The target is a CheW-like domain-containing protein from unclassified Nitrospira.

Target sequence: MEQRLDREESSAGSRPVLLRPSPPSRFCLFMLGAESFAVELNHVREIFTLESITPVPDMPPVLVGVANVHGVIVPLADLRPVLGMPSSSALRYAVIMRCGAQQIGIVIDEVPEIGTIEANDTLEKLPDEMARHRPFLSGLLRLGSRVSGLVEVSRLMAMVDGTFDQEAA

Starting minibinder sequence: EEERKERFERLFERRKEVLKKAMAKAPEEGSEEQIRSLLKFFLEIKAARSGDPEDREAIREVLKEFEEEEQ

Backbone model:
């Protein structure tokens, strides 16, 4: 889990990591409205094309229903209501993620992109205002000109299941 | 109260039927266990999001009964 830096310095004896090399971080990048979001690709099981969403009675608004993802019933979340965004009629895909023993999909309209961190890319702290209104984010990921909210899957799950306490409020 | 418990029992059963239909065919290995796990998860969400302490208690009673039936 912790970062493992791969030694590639050609001549210097500096070796920040003693163990196995780590692959470059890759992210699934998706849009909700005009806002971009990212999730680490190692938490994504697949991008699933939705044919239908099966509503489940009496669910909170964030949970729009379930889908059968290759024999696994996965609850589907629509983050637009949480973000104060209008509903979308084009819920065509879901980013299927795992969090421990559970899985959850975020419904989206368009095929997401894959991004890889490059030399000038950064991970920045959330502004306080954004952190209050986006509790499922852990930071801002800047990949070139694209700025994306970095989704932390455990925070997302806690928000969905109602166990998220505002961080010491 | 018995009426609260019955309300959540009916909700649990309605959700069970929906999840069975979402499986799209006869249960496969582990599908019944998966459905029960999701049903418990959804009721836990309902309890955590409920502001009414009596509803939370009734939901916990329903959850307890279904865990006992798994025996």
């Amino acid at each position: 889990m912790e970062q493992r830096l791969d030694r590639e310095e050609s001549s210097a004896g500096s070796r920040p990591v003693l163990l196995r090399p780590s692959p470059p971080s890759r992210f699934c990048l998706f849009m909700l409205g005009a806002e971009s979001f990212a999730v680490e690709l190692n938490h994504v099981r697949e991008i699933f094309t939705l044919e239908s969403i099966t509503p489940v009675p009496d669910m909170p608004p964030v949970l729009v229903g379930v889908a059968n993802v290759h024999g696994v019933i996965v609850p589907l979340a629509d983050l637009r209501p949480v973000l104060g965004m209008p509903s979308s009629s084009a819920l065509r895909y879901a980013v299927i993620m795992r969090c421990g023993a559970q899985q959850i999909g975020i419904v989206i309209d368009e095929v997401p992109e894959i991004g890889t961190i490059e030399a000038n890319d950064t991970l920045e702290k959330l502004p306080d205002e954004m952190a209050r209104h986006r509790p499922f984010l852990s930071g801002l990921l800047r990949l070139g000109s694209r700025v994306s909210g970095l989704v932390e899957v455990s925070r997302l799950m806690a928000m969905v299941d109602g166990t998220f306490d505002q961080e010491a409020a | 109260e018995e009426e609260r418990k019955e309300r959540f029992e009916r909700l649990f059963e309605r959700r069970k039927e929906v999840l069975k239909k979402a499986m799209a065919k006869a249960p496969e290995e582990g599908s019944e266990e998966q459905i029960r796990s999701l049903l418990k998860f959804f009721l836990e969400i309902k309890a955590a999001r409920s502001g009414d302490p009596e509803d939370r208690e009734a939901i916990r009673e329903v959850l307890k009964e279904f865990e006992e039936e798994e025996q």

All structures and effects described here come from computational prediction, and none has been confirmed by experiment.

The first step is A26N, in a binder loop where the alanine makes no steady contact with the target. This mutation likely makes the binder a tighter one than its parent, the best design so far, and it is carried forward. N26 makes no steady contact in this model either, so the contacts do not explain the gain.

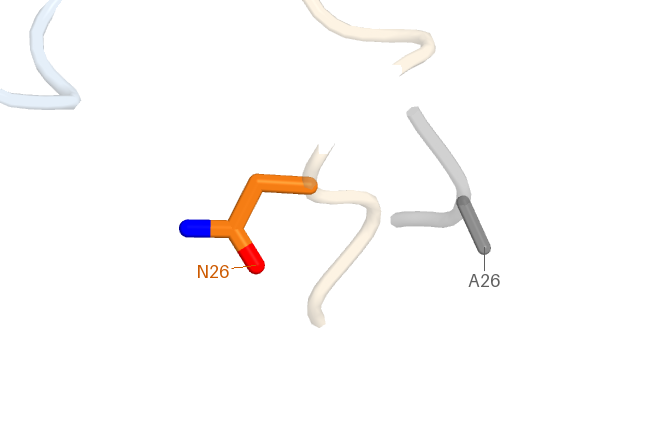
A26N is shown with the old binder overlaid on the new pose and no target residue near enough to draw; in close-ups, old side chains are gray, new ones orange and target residues blue. In every panel, a dashed line is a polar contact in that particular model; the text follows the consensus of the predictions, so the two can differ.

A22P changes a residue in the binder's first helix whose backbone hydrogen-bonds to target N68. The predicted consequence is weakened binding, and the parent stays. P22 keeps the hydrogen bond and adds packing against target T54 and I73. Proline, however, lacks the amide hydrogen that a helix normally uses, and the resulting strain may outweigh the extra contact.

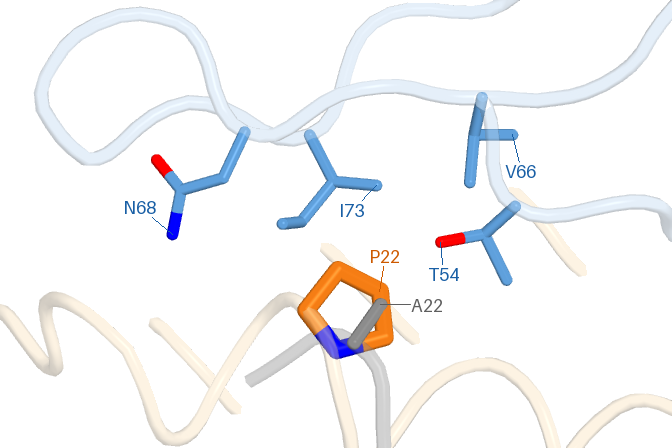
A22P is shown with target T54, V66, N68 and I73.

The next step combines Q34M and F41Y in the second helix. In the parent, Q34 hydrogen-bonds to the backbone of target G71 and I73, while F41 rests against target Q102 and M157. Predicted binding worsens sharply, and the pair is dropped. The binder adopts a different pose, with M34 against target T54, V66 and I73, and Y41 against P75 and Q102, hydrogen-bonded to the Q103 backbone. Methionine cannot reproduce glutamine's hydrogen bonds, which may have held the original pose, but the effects of the two mutations cannot be separated.

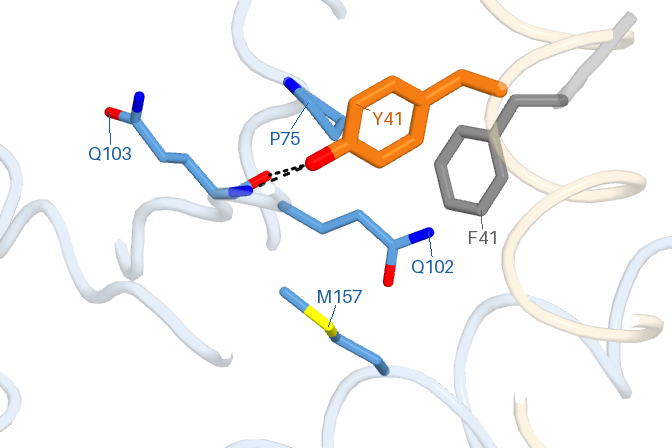
F41Y is shown with target P75, Q102, Q103 and M157.

L38Y replaces a second-helix leucine that lies against target I73 and P75. The variant is expected to lose much of its affinity and is discarded. The model cannot place it on the target with confidence. A plausible reason is that this nonpolar patch fits leucine but has no room for a long aromatic side chain with a polar tip.

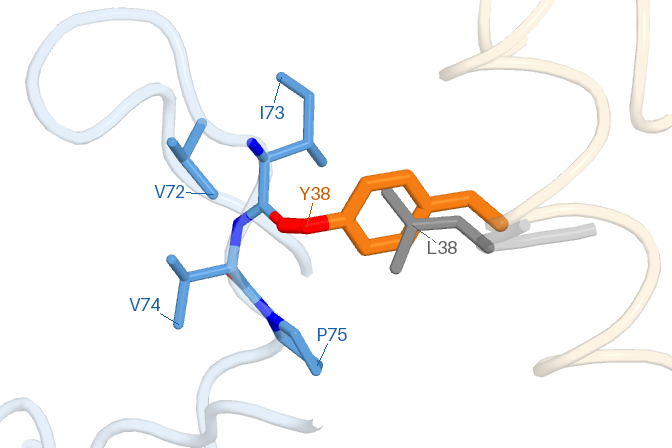
L38Y is shown with target V72, I73, V74 and P75.

V18A shortens a first-helix side chain that touches target V56 and P57. According to the prediction, the variant binds worse than the parent, which is retained. A18 still reaches V56 but loses P57, and a new contact between binder A22 and target T54 does not compensate. Valine's branches probably supply useful nonpolar cover for the proline ring.

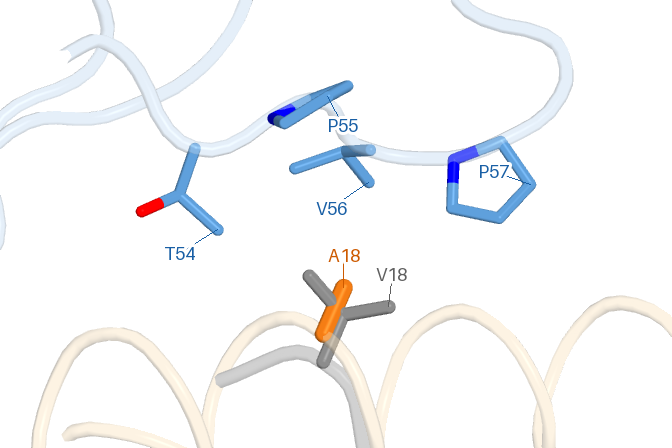
V18A is shown with target T54, P55, V56 and P57.

R15Q alters an arginine that lies along target V56 and P57 and hydrogen-bonds to the backbone of P57 and D58. The mutation likely makes the binder looser, so it is not kept. Q15 retains the V56 contact and the bond to P57, but loses the P57 packing and the bond to D58; binder F42 also loses touch with target V66. Arginine's reach and multiple hydrogen-bond donors appear to suit the exposed backbone of this target loop.

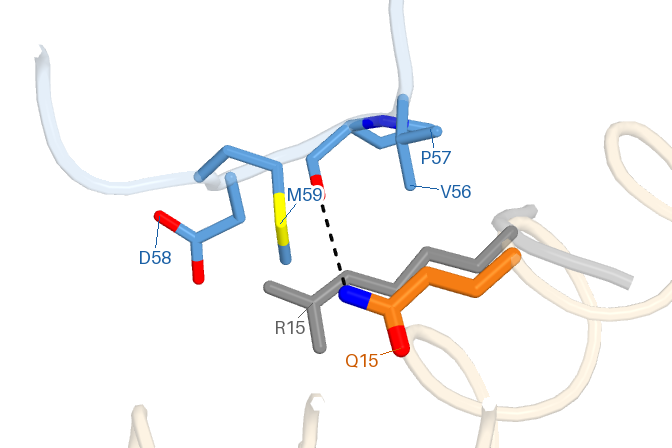
R15Q is shown with target V56, P57, D58 and M59.

R14K changes the neighboring arginine, which leans on target P57. The computed consequence is preserved binding, and with no clear gain the parent stays. K14 makes the same contact, suggesting that the hydrocarbon stretch common to both side chains is sufficient here.

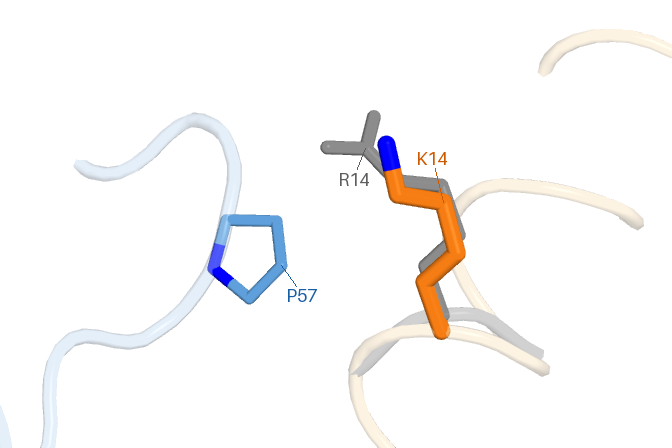
R14K is shown with target P57.

F42Y adds a hydroxyl to a second-helix ring nestled among target V56, M59, V66 and P75. Modelled binding worsens greatly, and the mutation is rejected. No reliable pose emerges. The ring's surroundings are hydrophobic, so a hydroxyl would probably either clash or be buried without a hydrogen-bond partner.

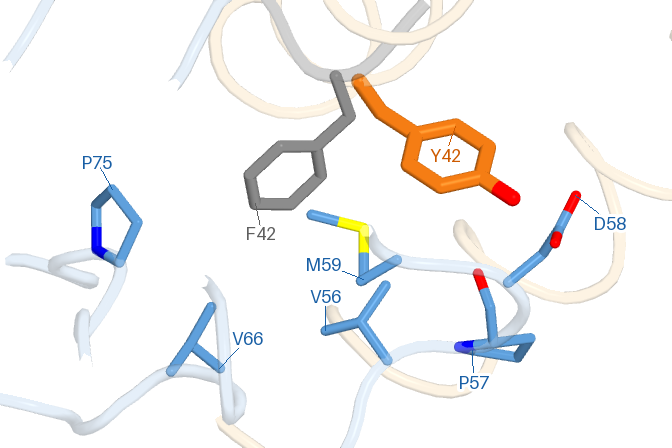
The F42Y variant is overlaid on the parent's pose, with target V56, P57, D58, M59, V66 and P75.

E28S acts on a binder loop glutamate with no lasting target contact. The variant is predicted to gain affinity and becomes the parent, now carrying A26N and E28S. S28 sits against target G71 and hydrogen-bonds to its backbone. Glycine leaves the backbone accessible, and a short, uncharged hydrogen-bond donor can plausibly approach it more easily than glutamate can.

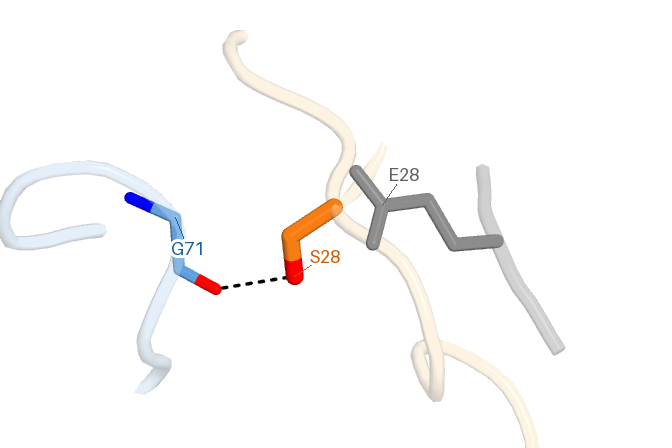
E28S is shown with target G71, with the old binder overlaid on the new pose.

F41R replaces a phenylalanine that, in this parent, touches target M157. According to the prediction, the variant binds about as well as the parent, and it is not adopted. R41 gives up M157, lies against target Q102 and forms a salt bridge with D161. A hydrophobic contact seems to have been traded for a polar one of similar worth.

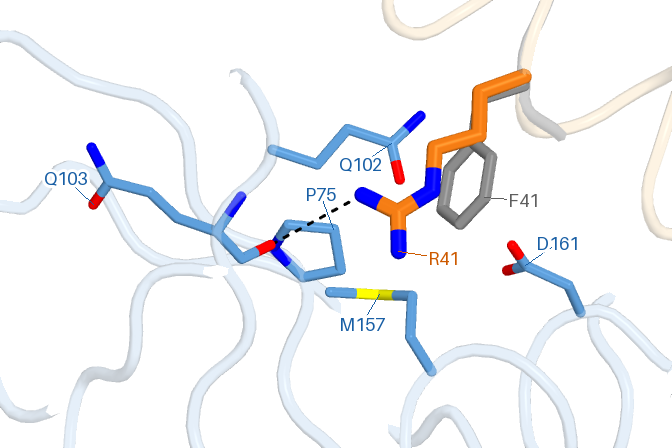
F41R is shown with target P75, Q102, Q103, M157 and D161.

The following step pairs A22V with F41R. In the parent, the A22 backbone hydrogen-bonds to target N68, and F41 touches target M157. Together the mutations likely make the binder tighter, and both are carried forward. V22 keeps the backbone bond and fits among target T54, V66, N68 and I73, while binder L19 gains contact with I73. R41 again meets Q102 and D161. Because F41R alone made little difference to the same parent, A22V is the probable source of the gain. Valine seems to fill space that alanine leaves empty, without proline's cost to the helix.

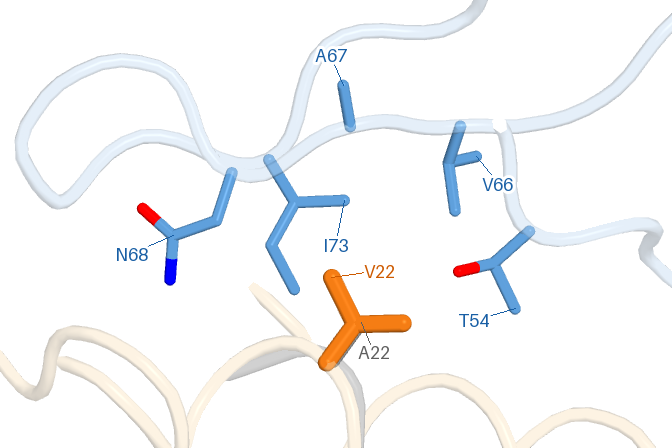
A22V is shown with target T54, V66, A67, N68 and I73.

V18S and F42Y are then introduced together. V18 touches target P57, and F42 sits among target V56, M59, V66 and P75. The predicted consequence is greatly weakened binding, and neither is kept. The model finds no dependable arrangement of the complex. F42Y alone did the same to an earlier parent and could account for this result, leaving the effect of V18S unknown.

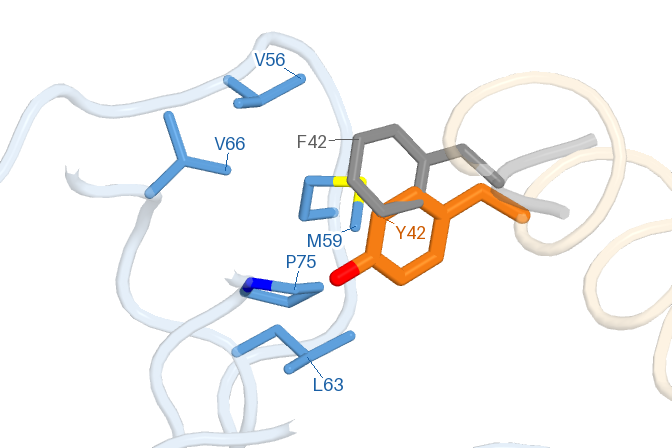
F42Y is shown with target V56, M59, L63, V66 and P75, with the variant overlaid on the parent's pose.

E3A and M23N both fall in the first helix, where E3 has no steady target contact and M23 rests on target I73. Predicted binding holds, and the parent is unchanged. A3 makes no steady contact, and N23 only grazes target N68 and I73. Binder Q34 gains packing against I73 as L19 loses it. The methionine may be dispensable because other binder residues also cover I73.

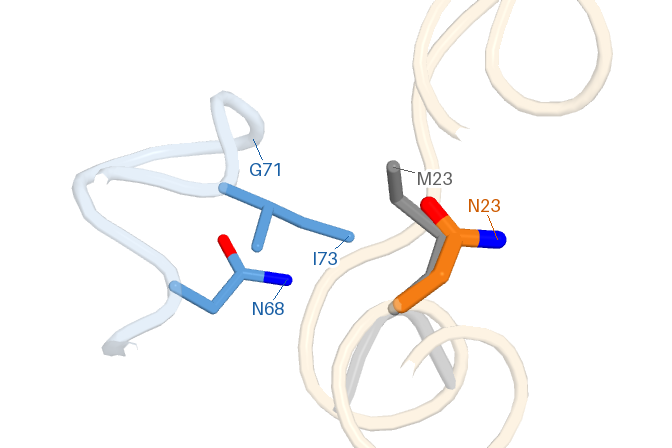
M23N is shown with target N68, G71 and I73.

Q71P changes the binder's C-terminal residue, which does not engage the target. The variant is expected to keep the parent's affinity and is set aside. P71 is likewise unengaged, and a proline at the end of a chain has little structure to disturb.

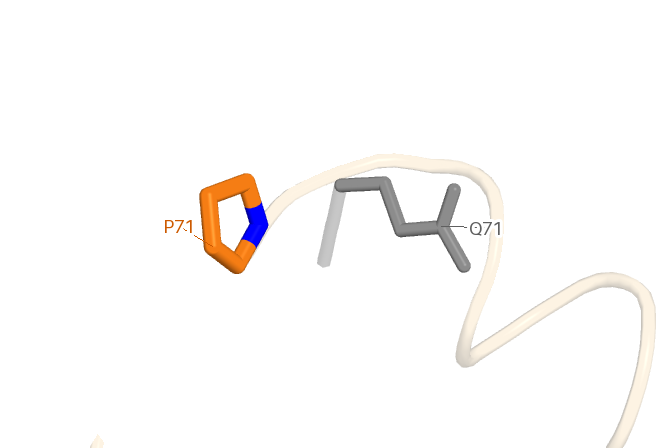
Q71P is shown with the old binder overlaid on the new pose and no target residue near enough to draw.

S37A replaces a second-helix serine with no steady target contact. According to the prediction, the variant binds much as the parent does, so the serine stays. A37 does not engage the target either, and alanine's greater preference for helices brings no evident benefit.

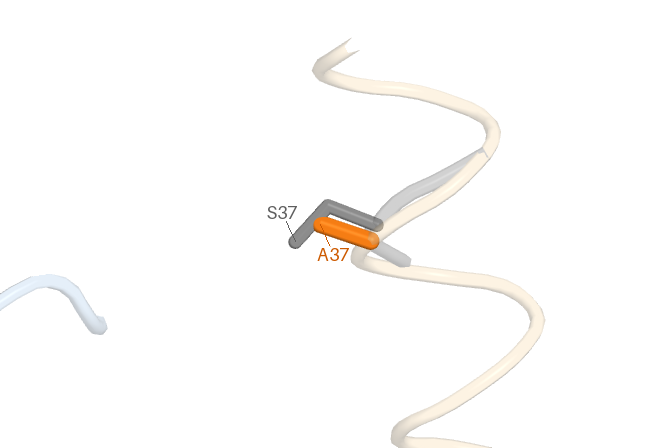
S37A is shown with no target residue near enough to draw.

K25E and K46L remove two binder lysines: K25 brushes target T54, and K46 forms a salt bridge with target D58. The pair likely leaves binding neither tighter nor looser and is not adopted. E25 just grazes target N68, L46 retains only faint contact with D58, and binder R49 loses its contact with target G162. The salt bridge may be worth little, as is common where water competes for the charges, although the two mutations could also offset each other.

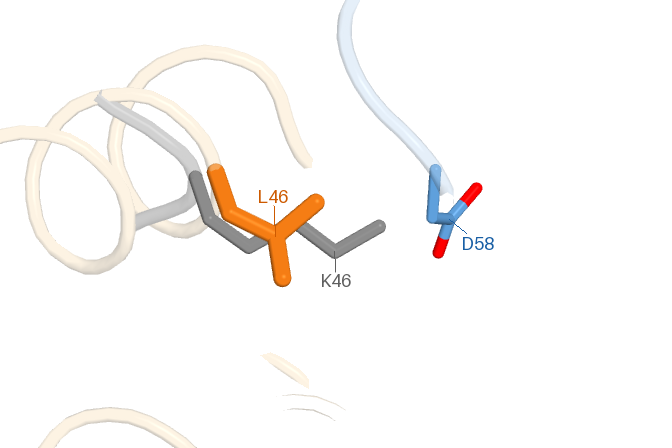
K46L is shown with target D58.

L11I alters a first-helix leucine that lies against target P57 and D58. The computed consequence is weakened binding, and the leucine stays. I11 touches only D58. Elsewhere, binder L38 loses target P75, and binder F42 loses V56 and V66. The binder's M23 backbone gains a hydrogen bond to target N68, and its I45 meets target F164, but these do not compensate. Moving the side-chain branch closer to the backbone may shift how the binder sits and loosen its central packing.

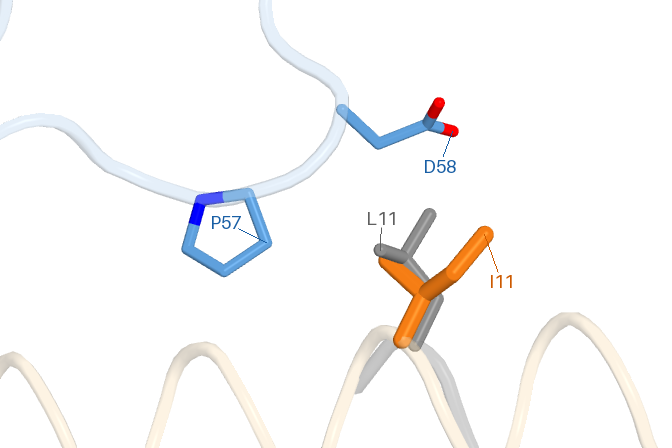
L11I is shown with target P57 and D58.

The best design overall carries A22V, A26N, E28S and F41R. It is predicted to bind far better than the starting design, with a confidently modelled interface in which the N26 backbone now also hydrogen-bonds to target N68.

Final sequence: EEERKERFERLFERRKEVLKKVMAKNPSEGSEEQIRSLLKRFLEIKAARSGDPEDREAIREVLKEFEEEEQ

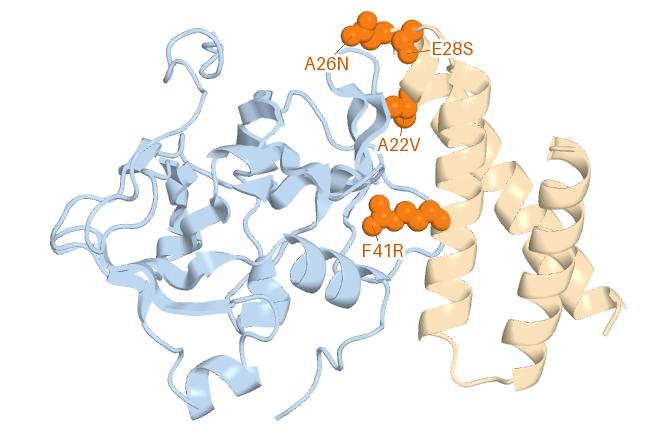
The final complex is shown with the target in pale blue, the binder in pale orange and the side chains that differ from the start as orange spheres.

Against this target, the predictions favor closely fitted nonpolar side chains at the center of the interface. Binder F42 sits among target V56, M59, V66 and P75, binder L38 covers target I73 and P75, and binder V22 fills the space by target T54, V66 and I73. Along the target's P57 loop, they favor leucine at binder position 11, valine at 18 and arginine at 15 to reach the backbone of P57 and D58.

Hydrogen bonds to the target backbone are also prominent around G71. Serine is favored at binder position 28, and Q34 seems worth keeping, though it was changed only as part of a pair. Asparagine is favored at 26 for reasons that remain uncertain. Binder L19, I45 and R49 also contact the target but were never varied.

There is more latitude at binder position 14, which accepts lysine, at 41, which accepts phenylalanine or arginine, and apparently at 23, 25 and 46. The changes at 3, 37 and 71, which make no steady contact, bring no predicted gain. Above all, the predictions argue against tyrosine at 38 or 42. They also disfavor proline at 22, isoleucine at 11, and shortening the side chain to glutamine at 15 or alanine at 18.